# An antibody against the helical face of an MpsC domain

An arginine projects from a helix in the middle of this site, with small and hydrophobic side chains nearby and further charges around the rim. The target is the Na+-translocating membrane potential-generating system MpsC domain-containing protein from Cyanophyceae, and the binder is an antibody Fv. All structures here are computed predictions, and all outcomes come from assessing their interfaces, not from measurement.

Target sequence: MDSSFPTRGQLERTLSQRIQALYRAQLEHRPSQVFCQMFDEKIAIILEDVVTQPEQLLVESGKEELGEKVREELDQALQPQLKDLIEEIVGVEVLDILSNTKIETGRTATVAILASPPSVRNS

Starting design: VH: QVELVQSGAEVKKPGESLKISCKGSGYDPDLYWIGWVRQAPGKGLEWMGIIDLLDGRTRYSPSFQGQVTISADKSISTAYLQWSSLKASDTAMYYCATLHVIALKLDYWGQGTLVTVSS VL: DIALTQPASVSGSPGQSITISCTGTSSDIFSKLKISWYQQHPGKAPKLMIYDDSKRPSGVSNRFSGSKSGNTASLTISGLQAEDEADYYCSSYEIVSDETVFGGGTKLTVL

Backbone model:
């Protein structure tokens, strides 16, 4: 068996680091935490403190519905890059990304569905 | 404008310790990490390892794990490469460079620090 | 387990086009790599010329182009000039291990 394959833990840590950097690069706001857990052909991704300054201003101004719409469009705009990043890290095609953000708690939950389980080595 | 300024050339004897530095400015540390690259005289480029200046996390090339220590002082935007006991085979030019965390490219390079280890 | 192989040297005359190759051991693995190219003049730090197989950073002449097919990446320099005489390294970055692999380097001589 090829010892050059990463462990599941290495993949999860790399995903967490690089997804956090992606959000910072694209939205100029760094989520405080990104947690990734892989299981079979799926990846669960939880982001904390995702609300950007403009969104926060909209919500504080009583325009909560608009803030939620802005978040929706930002999440949608990021999906192609998130897909590409995940594929690069795990080495398999991403078939689907399912995502939702609760702006009032500042959390995003995302599930990526993979074409197959990634190749990993036993730790 | 991104600039990486490295500490000056060093002449050392085997067994001595050494810490060289790489001070950066003009880059966003959320978007860039600092890598170290060795080039022995007349030889090619060798990757040594990387550090995230914001949290101090490092990853070493297997060839250099346990051979050197990479560290940082976030307050002065400086990365360090350190040996506890130099060997003659450590004679080389040492570069630091920025790694863009999304594009995975080494954009900006320091001027290099020549380390000479001889008896 | 990535190895990148380059010819030790290449040469060309001013005005010609030349190509420097960078070859992996397996096309399956190599096709998934993203290749960068660095130029290094004697006594100077390397300079990024190409990344992501074919993209040029701002400030790099369009005389430099990159391509990748099968298990081989290529750096092509058109309109060869005397200042192009340098060492050229291909590289790939392994994102999970945060490790860069460099090819052995190619010395370009302009005759």
């Amino acid at each position: 068996m090829d010892s050059s394959f990463p462990t599941r833990g290495q993949l999860e840590r790399t995903l967490s680091q690089r997804i956090q950097a992606l959000y910072r690069a694209q939205l100029e706001h760094r989520p405080s935490q990104v947690f990734c857990q892989m299981f079979d052909e799926k990846i669960a991704i939880i982001l904390e403190d995702v609300v950007t300054q403009p969104e926060q201003l909209l919500v504080e101004s009583g325009k909560e519905e608009l803030g939620e719409k802005v978040r929706e469009e930002l999440d949608q705009a990021l999906q192609p890059q998130l897909k590409d990043l995940i594929e690069e890290i795990v080495g398999v095609e991403v078939l689907d990304i399912l995502s939702n953000t609760k702006i009032e708690t500042g959390r995003t939950a995302t599930v990526a569905i993979l074409a197959s389980p990634p190749s990993v080595r036993n730790s | 404008q991104v600039e990486l300024v490295q500490s000056g050339a060093e002449v050392k004897k085997p067994g001595e310790s050494l810490k060289i530095s790489c001070k950066g400015s003009g880059y966003d540390p959320d978007l860039y990490w600092i890598g170290w690259v060795r080039q022995a005289p007349g030889k090619g480029l060798e990757w040594m390892g990387i550090i995230d200046l914001l949290d101090g996390r490092t990853r070493y090339s297997p060839s250099f794990q346990g051979q050197v220590t990479i560290s940082a002082d976030k307050s002065i935007s400086t990365a360090y490469l350190q040996w506890s006991s130099l060997k003659a085979s450590d004679t080389a030019m040492y570069y630091c460079a920025t790694l863009h965390v999304i594009a995975l490219k080494l954009d900006y390079w320091g001027q290099g620090t020549l380390v000479t280890v001889s008896s | 387990d990535i190895a990148l192989t380059q010819p030790a040297s290449v040469s060309g005359s001013p005005g010609q086009s030349i190509t420097i190759s960078c070859t992996g051991t397996s096309s399956d693995i190599f096709s998934k790599l993203k290749i960068s190219w660095y130029q290094q003049h004697p006594g100077k730090a390397p300079k990024l010329m190409i990344y992501d197989d074919s993209k040029r950073p701002s400030g790099v002449s369009n005389r430099f182009s990159g391509s990748k097919s099968g298990n081989t990446a290529s750096l092509t320099i058109s309109g060869l000039q005397a200042e192009d005489e340098a060492d050229y390294y291909c590289s790939s970055y392994e994102i999970v291990s945060d490790e860069t692999v460099f090819g052995g380097g190619t010395k370009l001589t302009v005759l």

That central arginine is Arg18. Target residues carry no prefix, while H: and L: mark the antibody's heavy and light chains, each numbered sequentially. Every mutant is made from and compared with the template, the best design so far.

## The light chain and CDR-H3 around Arg18 and Glu88

Problem: L:Asp98 in CDR-L3 forms a salt bridge with Arg18. What does L:D98N do?

Solution: The mutant is much less likely to bind, by the model, which finds no reliable placement for the antibody. Asparagine keeps roughly the shape of aspartate, so the missing charge is the probable cause.

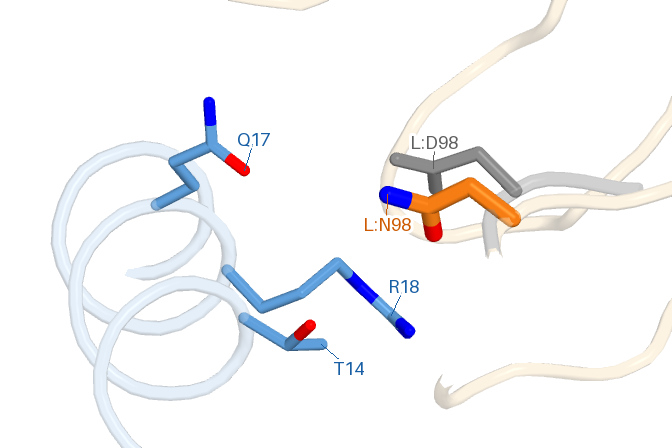
L:D98N is shown with the old side chain in gray, the new one in orange, and the target's Thr14, Gln17 and Arg18 in blue. In every panel, a dashed line is a polar contact in that particular model; some don't hold up in repeat predictions, and the text doesn't count them.

Problem: L:Lys34 in CDR-L1 lies against Glu88 and pairs with its charge. How does L:K34A fare?

Solution: By the model, binding becomes far less likely, and the arrangement of the complex is uncertain. Alanine has neither the reach nor the charge to hold Glu88, which suggests that this pair anchors the light chain.

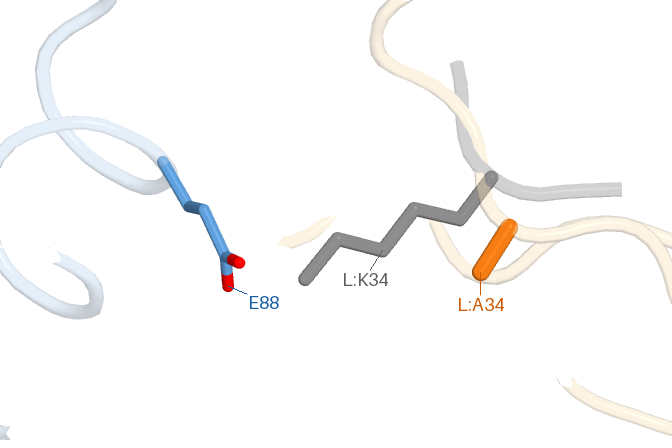
L:K34A is shown beside Glu88.

Problem: H:Ile102 in CDR-H3 rests on Ala21 and Leu22. What follows from H:I102L?

Solution: Predicted binding is much stronger, and this mutant becomes the template. Leucine keeps those contacts and adds Arg18 and Leu85, while H:Val101 settles against Arg18. Moving the branch farther from the backbone apparently suits this hydrophobic patch.

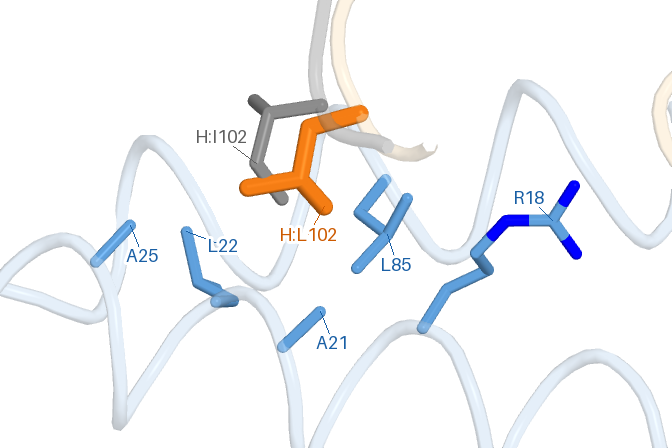
H:I102L is shown among Arg18, Ala21, Leu22, Ala25 and Leu85.

Problem: H:Leu104 in CDR-H3 only grazes Arg18 and Glu88. What is the effect of H:L104K?

Solution: The mutant is predicted to bind more weakly, although lysine forms a salt bridge with Glu88 and L:Tyr93 gains a hydrogen bond to Arg18. Replacing a hydrophobic group with a positive charge near Arg18 may cost more than these bonds return.

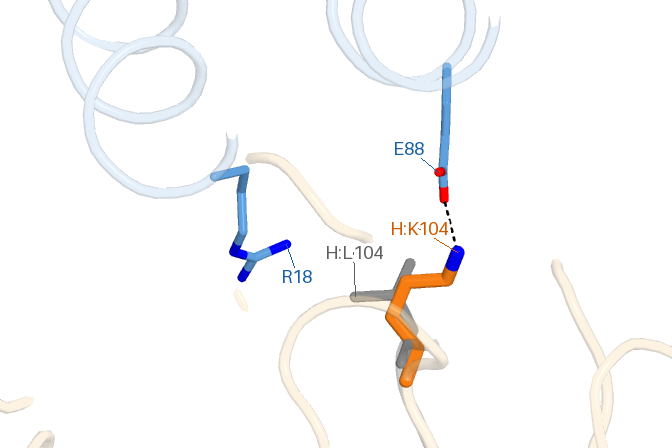
H:L104K appears with Arg18 and Glu88.

Problem: L:D98E lengthens the acidic side chain that pairs with Arg18. How does the interface respond?

Solution: Predicted binding is much weaker. Glutamate loses the salt bridge and merely brushes Gln10 and Thr14. H:Trp33 and L:Ile95 also lose their packing against Arg18, as does L:Val96 against Leu11. Together with L:D98N, this implies that both charge and length matter.

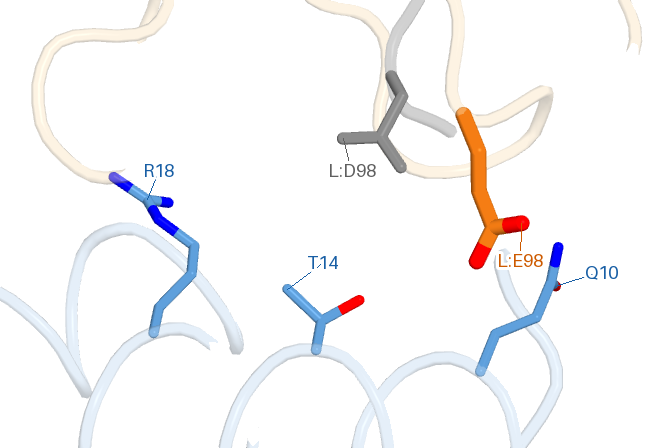
L:D98E is drawn with Gln10, Thr14 and Arg18.

## CDR-H2 and the flank of CDR-H3

Problem: H:Arg57 in CDR-H2 sits near another positive charge, Arg13. What happens with H:R57M?

Solution: Predicted binding is about the same, so the template stays. Methionine makes only glancing contact with Gln17, and removing the repulsion seems insufficient by itself.

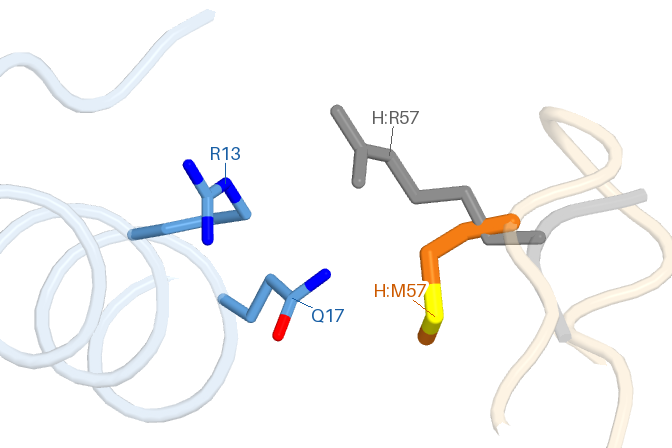
H:R57M is shown near Arg13 and Gln17.

Problem: H:L104F puts an aromatic ring where leucine lightly touches Arg18 and Glu88. How does it compare?

Solution: This mutant is predicted to bind far more weakly. Phenylalanine lies against Arg18 and L:Tyr93 again gains its hydrogen bond, so the contacts do not explain the loss. Considering lysine too, the position may prefer a moderately sized aliphatic residue.

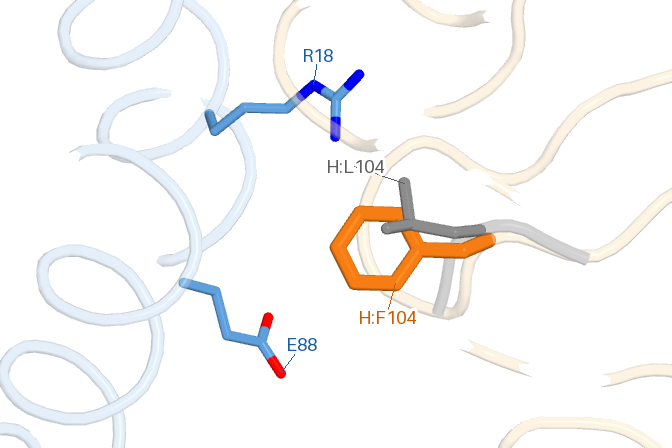
H:L104F is drawn beside Arg18 and Glu88.

Problem: In the template, H:Arg59 of CDR-H2 just reaches Gln10. What does H:R59L bring?

Solution: Predicted binding weakens greatly. Leucine skims Arg13, while H:Val101 and L:Ile95 lose their packing with Arg18 and L:Val96 leaves Leu11. The arginine may help position the loops despite making little direct contact.

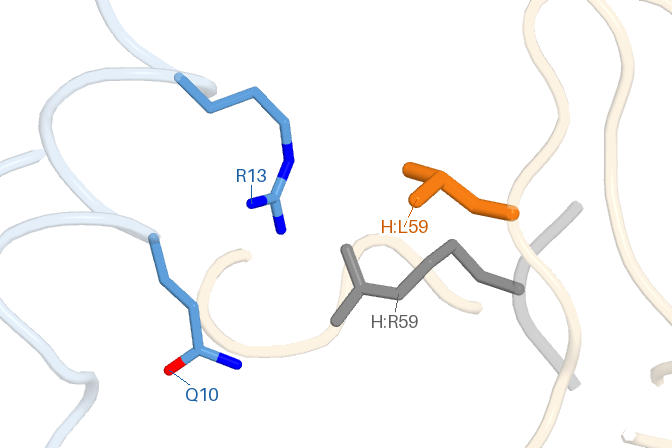
H:R59L appears with Gln10 and Arg13.

Problem: H:R57D reverses the charge of the arginine next to Arg13. What is the result?

Solution: The mutant is predicted to bind more tightly and is the new template. Aspartate forms a salt bridge with Arg13 and a hydrogen bond with Gln17, and H:Arg59 now leans on Arg13. Since methionine changes little, the gain probably comes from the new attractions more than from relieved repulsion.

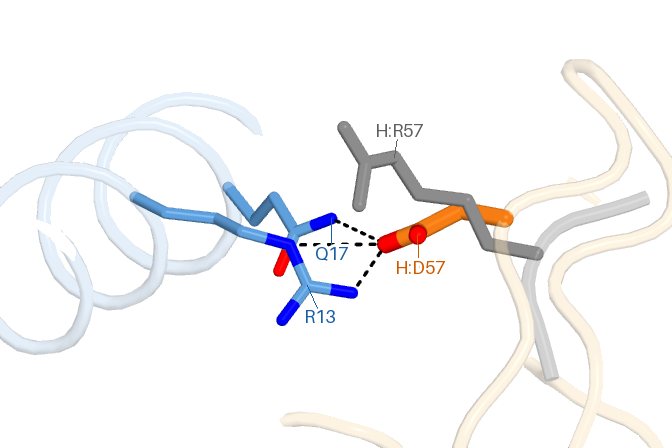
H:R57D is shown with Arg13 and Gln17.

Problem: H:Leu54 in CDR-H2 has marginal contact with Arg30, on a target loop. How does H:L54R do?

Solution: Predicted binding is far weaker. The arginine hydrogen-bonds to Gln20 but brings its charge close to Arg30. CDR-H3 gains contacts with Arg18 and Ala21, yet H:Trp33 and L:Ile95 slip off Arg18 and L:Val96 off Leu11. Repulsion at the rim plausibly shifts the whole antibody.

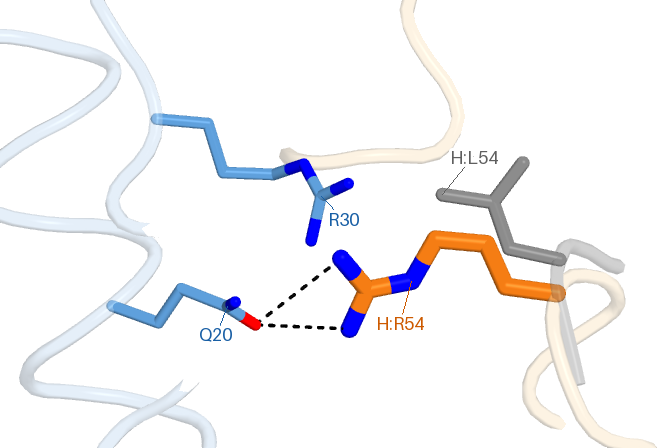
H:L54R is drawn near Gln20 and Arg30.

## Along CDR-L3

Problem: L:Ile95 nestles against Arg18, Glu88 and Ile89. What comes of L:I95D?

Solution: The model makes this mutant much less likely to bind and gives no dependable complex. An acid might seem to suit Arg18, but it probably sacrifices hydrophobic packing and is repelled by Glu88.

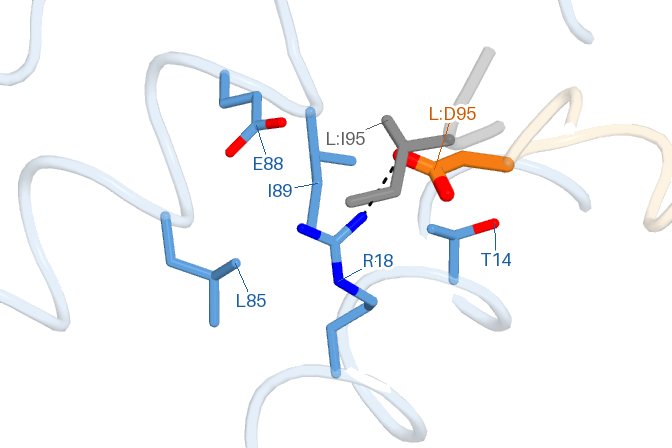
L:I95D is shown among Thr14, Arg18, Leu85, Glu88 and Ile89.

Problem: L:Thr100 makes no consistent contact with the target. What does L:T100A do?

Solution: Predicted binding is stronger, and the mutation joins the template. Alanine has no consistent contact either, so the interface offers no direct explanation. An effect on the shape of CDR-L3 is one possibility.

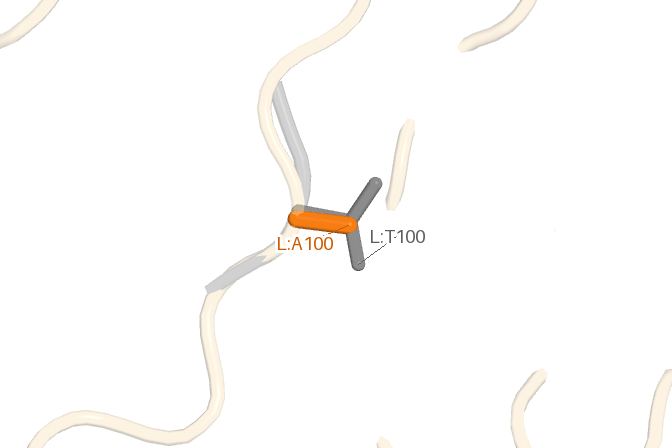
L:T100A is shown with no target residue close enough to draw.

## The heavy chain facing Arg13 and Arg18

Problem: H:Arg59 now rests against Arg13 despite their like charges. How does H:R59L fare in this template?

Solution: The mutant is predicted to bind more weakly, though the drop is smaller than before. Leucine hardly reaches Arg13. In both settings, the long polar side chain seems to offer support that leucine cannot.

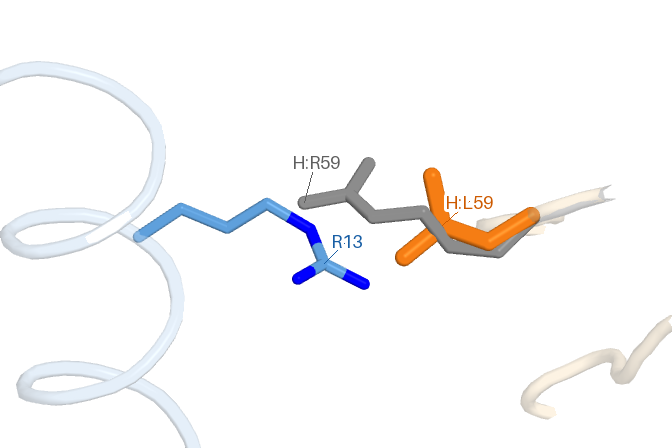
H:R59L is drawn beside Arg13.

Problem: H:Leu99 in CDR-H3 only brushes Arg18. What follows from H:L99K?

Solution: Predicted binding is weaker. Lysine puts a positive charge near Arg18, and L:Ile95 loses its packing there. H:Val101 gains contact with Ala21, H:Leu102 with Arg18, and L:Val96 with Thr14 through a backbone hydrogen bond, but repulsion likely outweighs these.

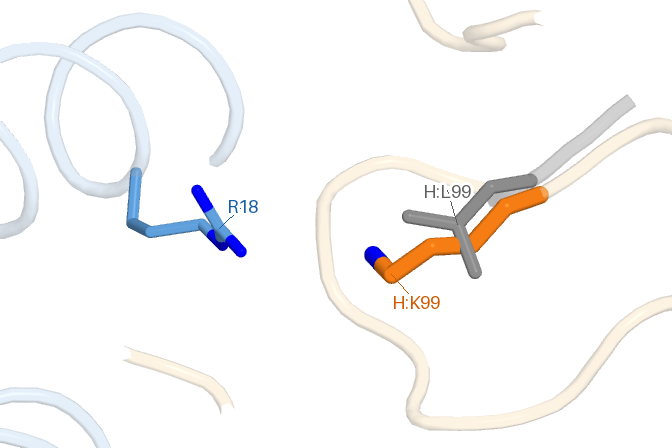
H:L99K appears next to Arg18.

Problem: H:L99R replaces the same leucine, at the edge of Arg18, with arginine. What is the outcome?

Solution: This mutant is predicted to bind much more weakly. Like charges meet again, and packing is lost between H:Asp30 and Arg24, H:Leu31 and Ala21, and H:Val101 and Arg18. Instead, H:Leu54 meets Arg30, H:Val101 meets Ala21, and H:Leu104 meets Glu88. The bulkier cation may displace the heavy chain more than lysine does.

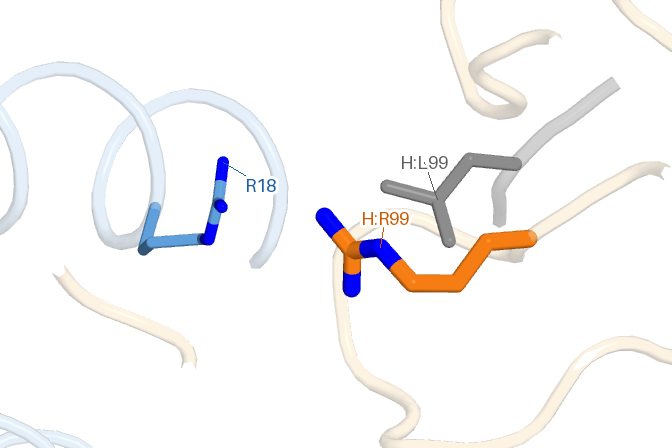
H:L99R is shown with Arg18.

Problem: H:Val101 in CDR-H3 lies against Arg18 and makes a backbone hydrogen bond to it. What is the effect of H:V101I?

Solution: Predicted binding is essentially unchanged, and the template keeps valine. Isoleucine preserves those interactions and reaches Ala21, while H:Leu102 picks up Arg18. Either branched residue appears to serve, perhaps because the hydrogen bond relies on the backbone.

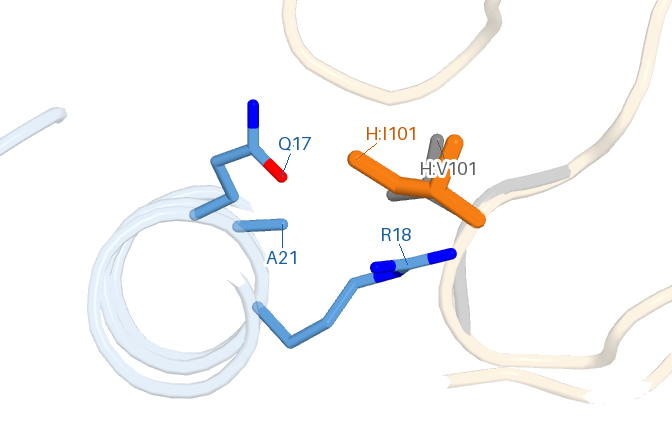
H:V101I is drawn with Gln17, Arg18 and Ala21.

## The whole interface

The best design carries H:I102L, H:R57D and L:T100A. It is predicted to bind much more tightly than the starting design, and its interface is modelled with confidence.

Final design: VH: QVELVQSGAEVKKPGESLKISCKGSGYDPDLYWIGWVRQAPGKGLEWMGIIDLLDGDTRYSPSFQGQVTISADKSISTAYLQWSSLKASDTAMYYCATLHVLALKLDYWGQGTLVTVSS VL: DIALTQPASVSGSPGQSITISCTGTSSDIFSKLKISWYQQHPGKAPKLMIYDDSKRPSGVSNRFSGSKSGNTASLTISGLQAEDEADYYCSSYEIVSDEAVFGGGTKLTVL

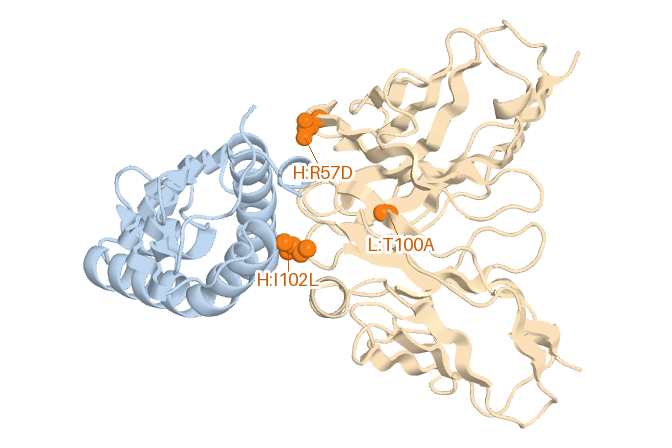
The final complex has the target in pale blue, the antibody in pale orange, and the side chains that differ from the start as orange spheres.

The predictions favor a binder that surrounds Arg18, with the short acid L:Asp98 meeting its charge and H:Trp33, H:Val101 and L:Ile95 packed around it. Aliphatic residues suit the neighboring surfaces: H:Leu102 on Ala21 and Leu22, H:Leu31 by Ala25, and L:Val96 against Pro6, Leu11 and Ile89. At the rim they favor opposite charges, with H:Asp57 facing Arg13 and L:Lys34 facing Glu88. H:Asp28 and H:Asp30 likewise meet the patch formed by Arg24 and Arg30, although no mutant tests them.

Positions with little or ambiguous contact matter too, as the model prefers L:Ala100, H:Leu104 and H:Arg59 to the alternatives tried. It disfavors new positive charges at H:Leu54, H:Leu99 or H:Leu104, an aromatic ring at H:Leu104, an acid at L:Ile95, and either neutralizing or lengthening L:Asp98.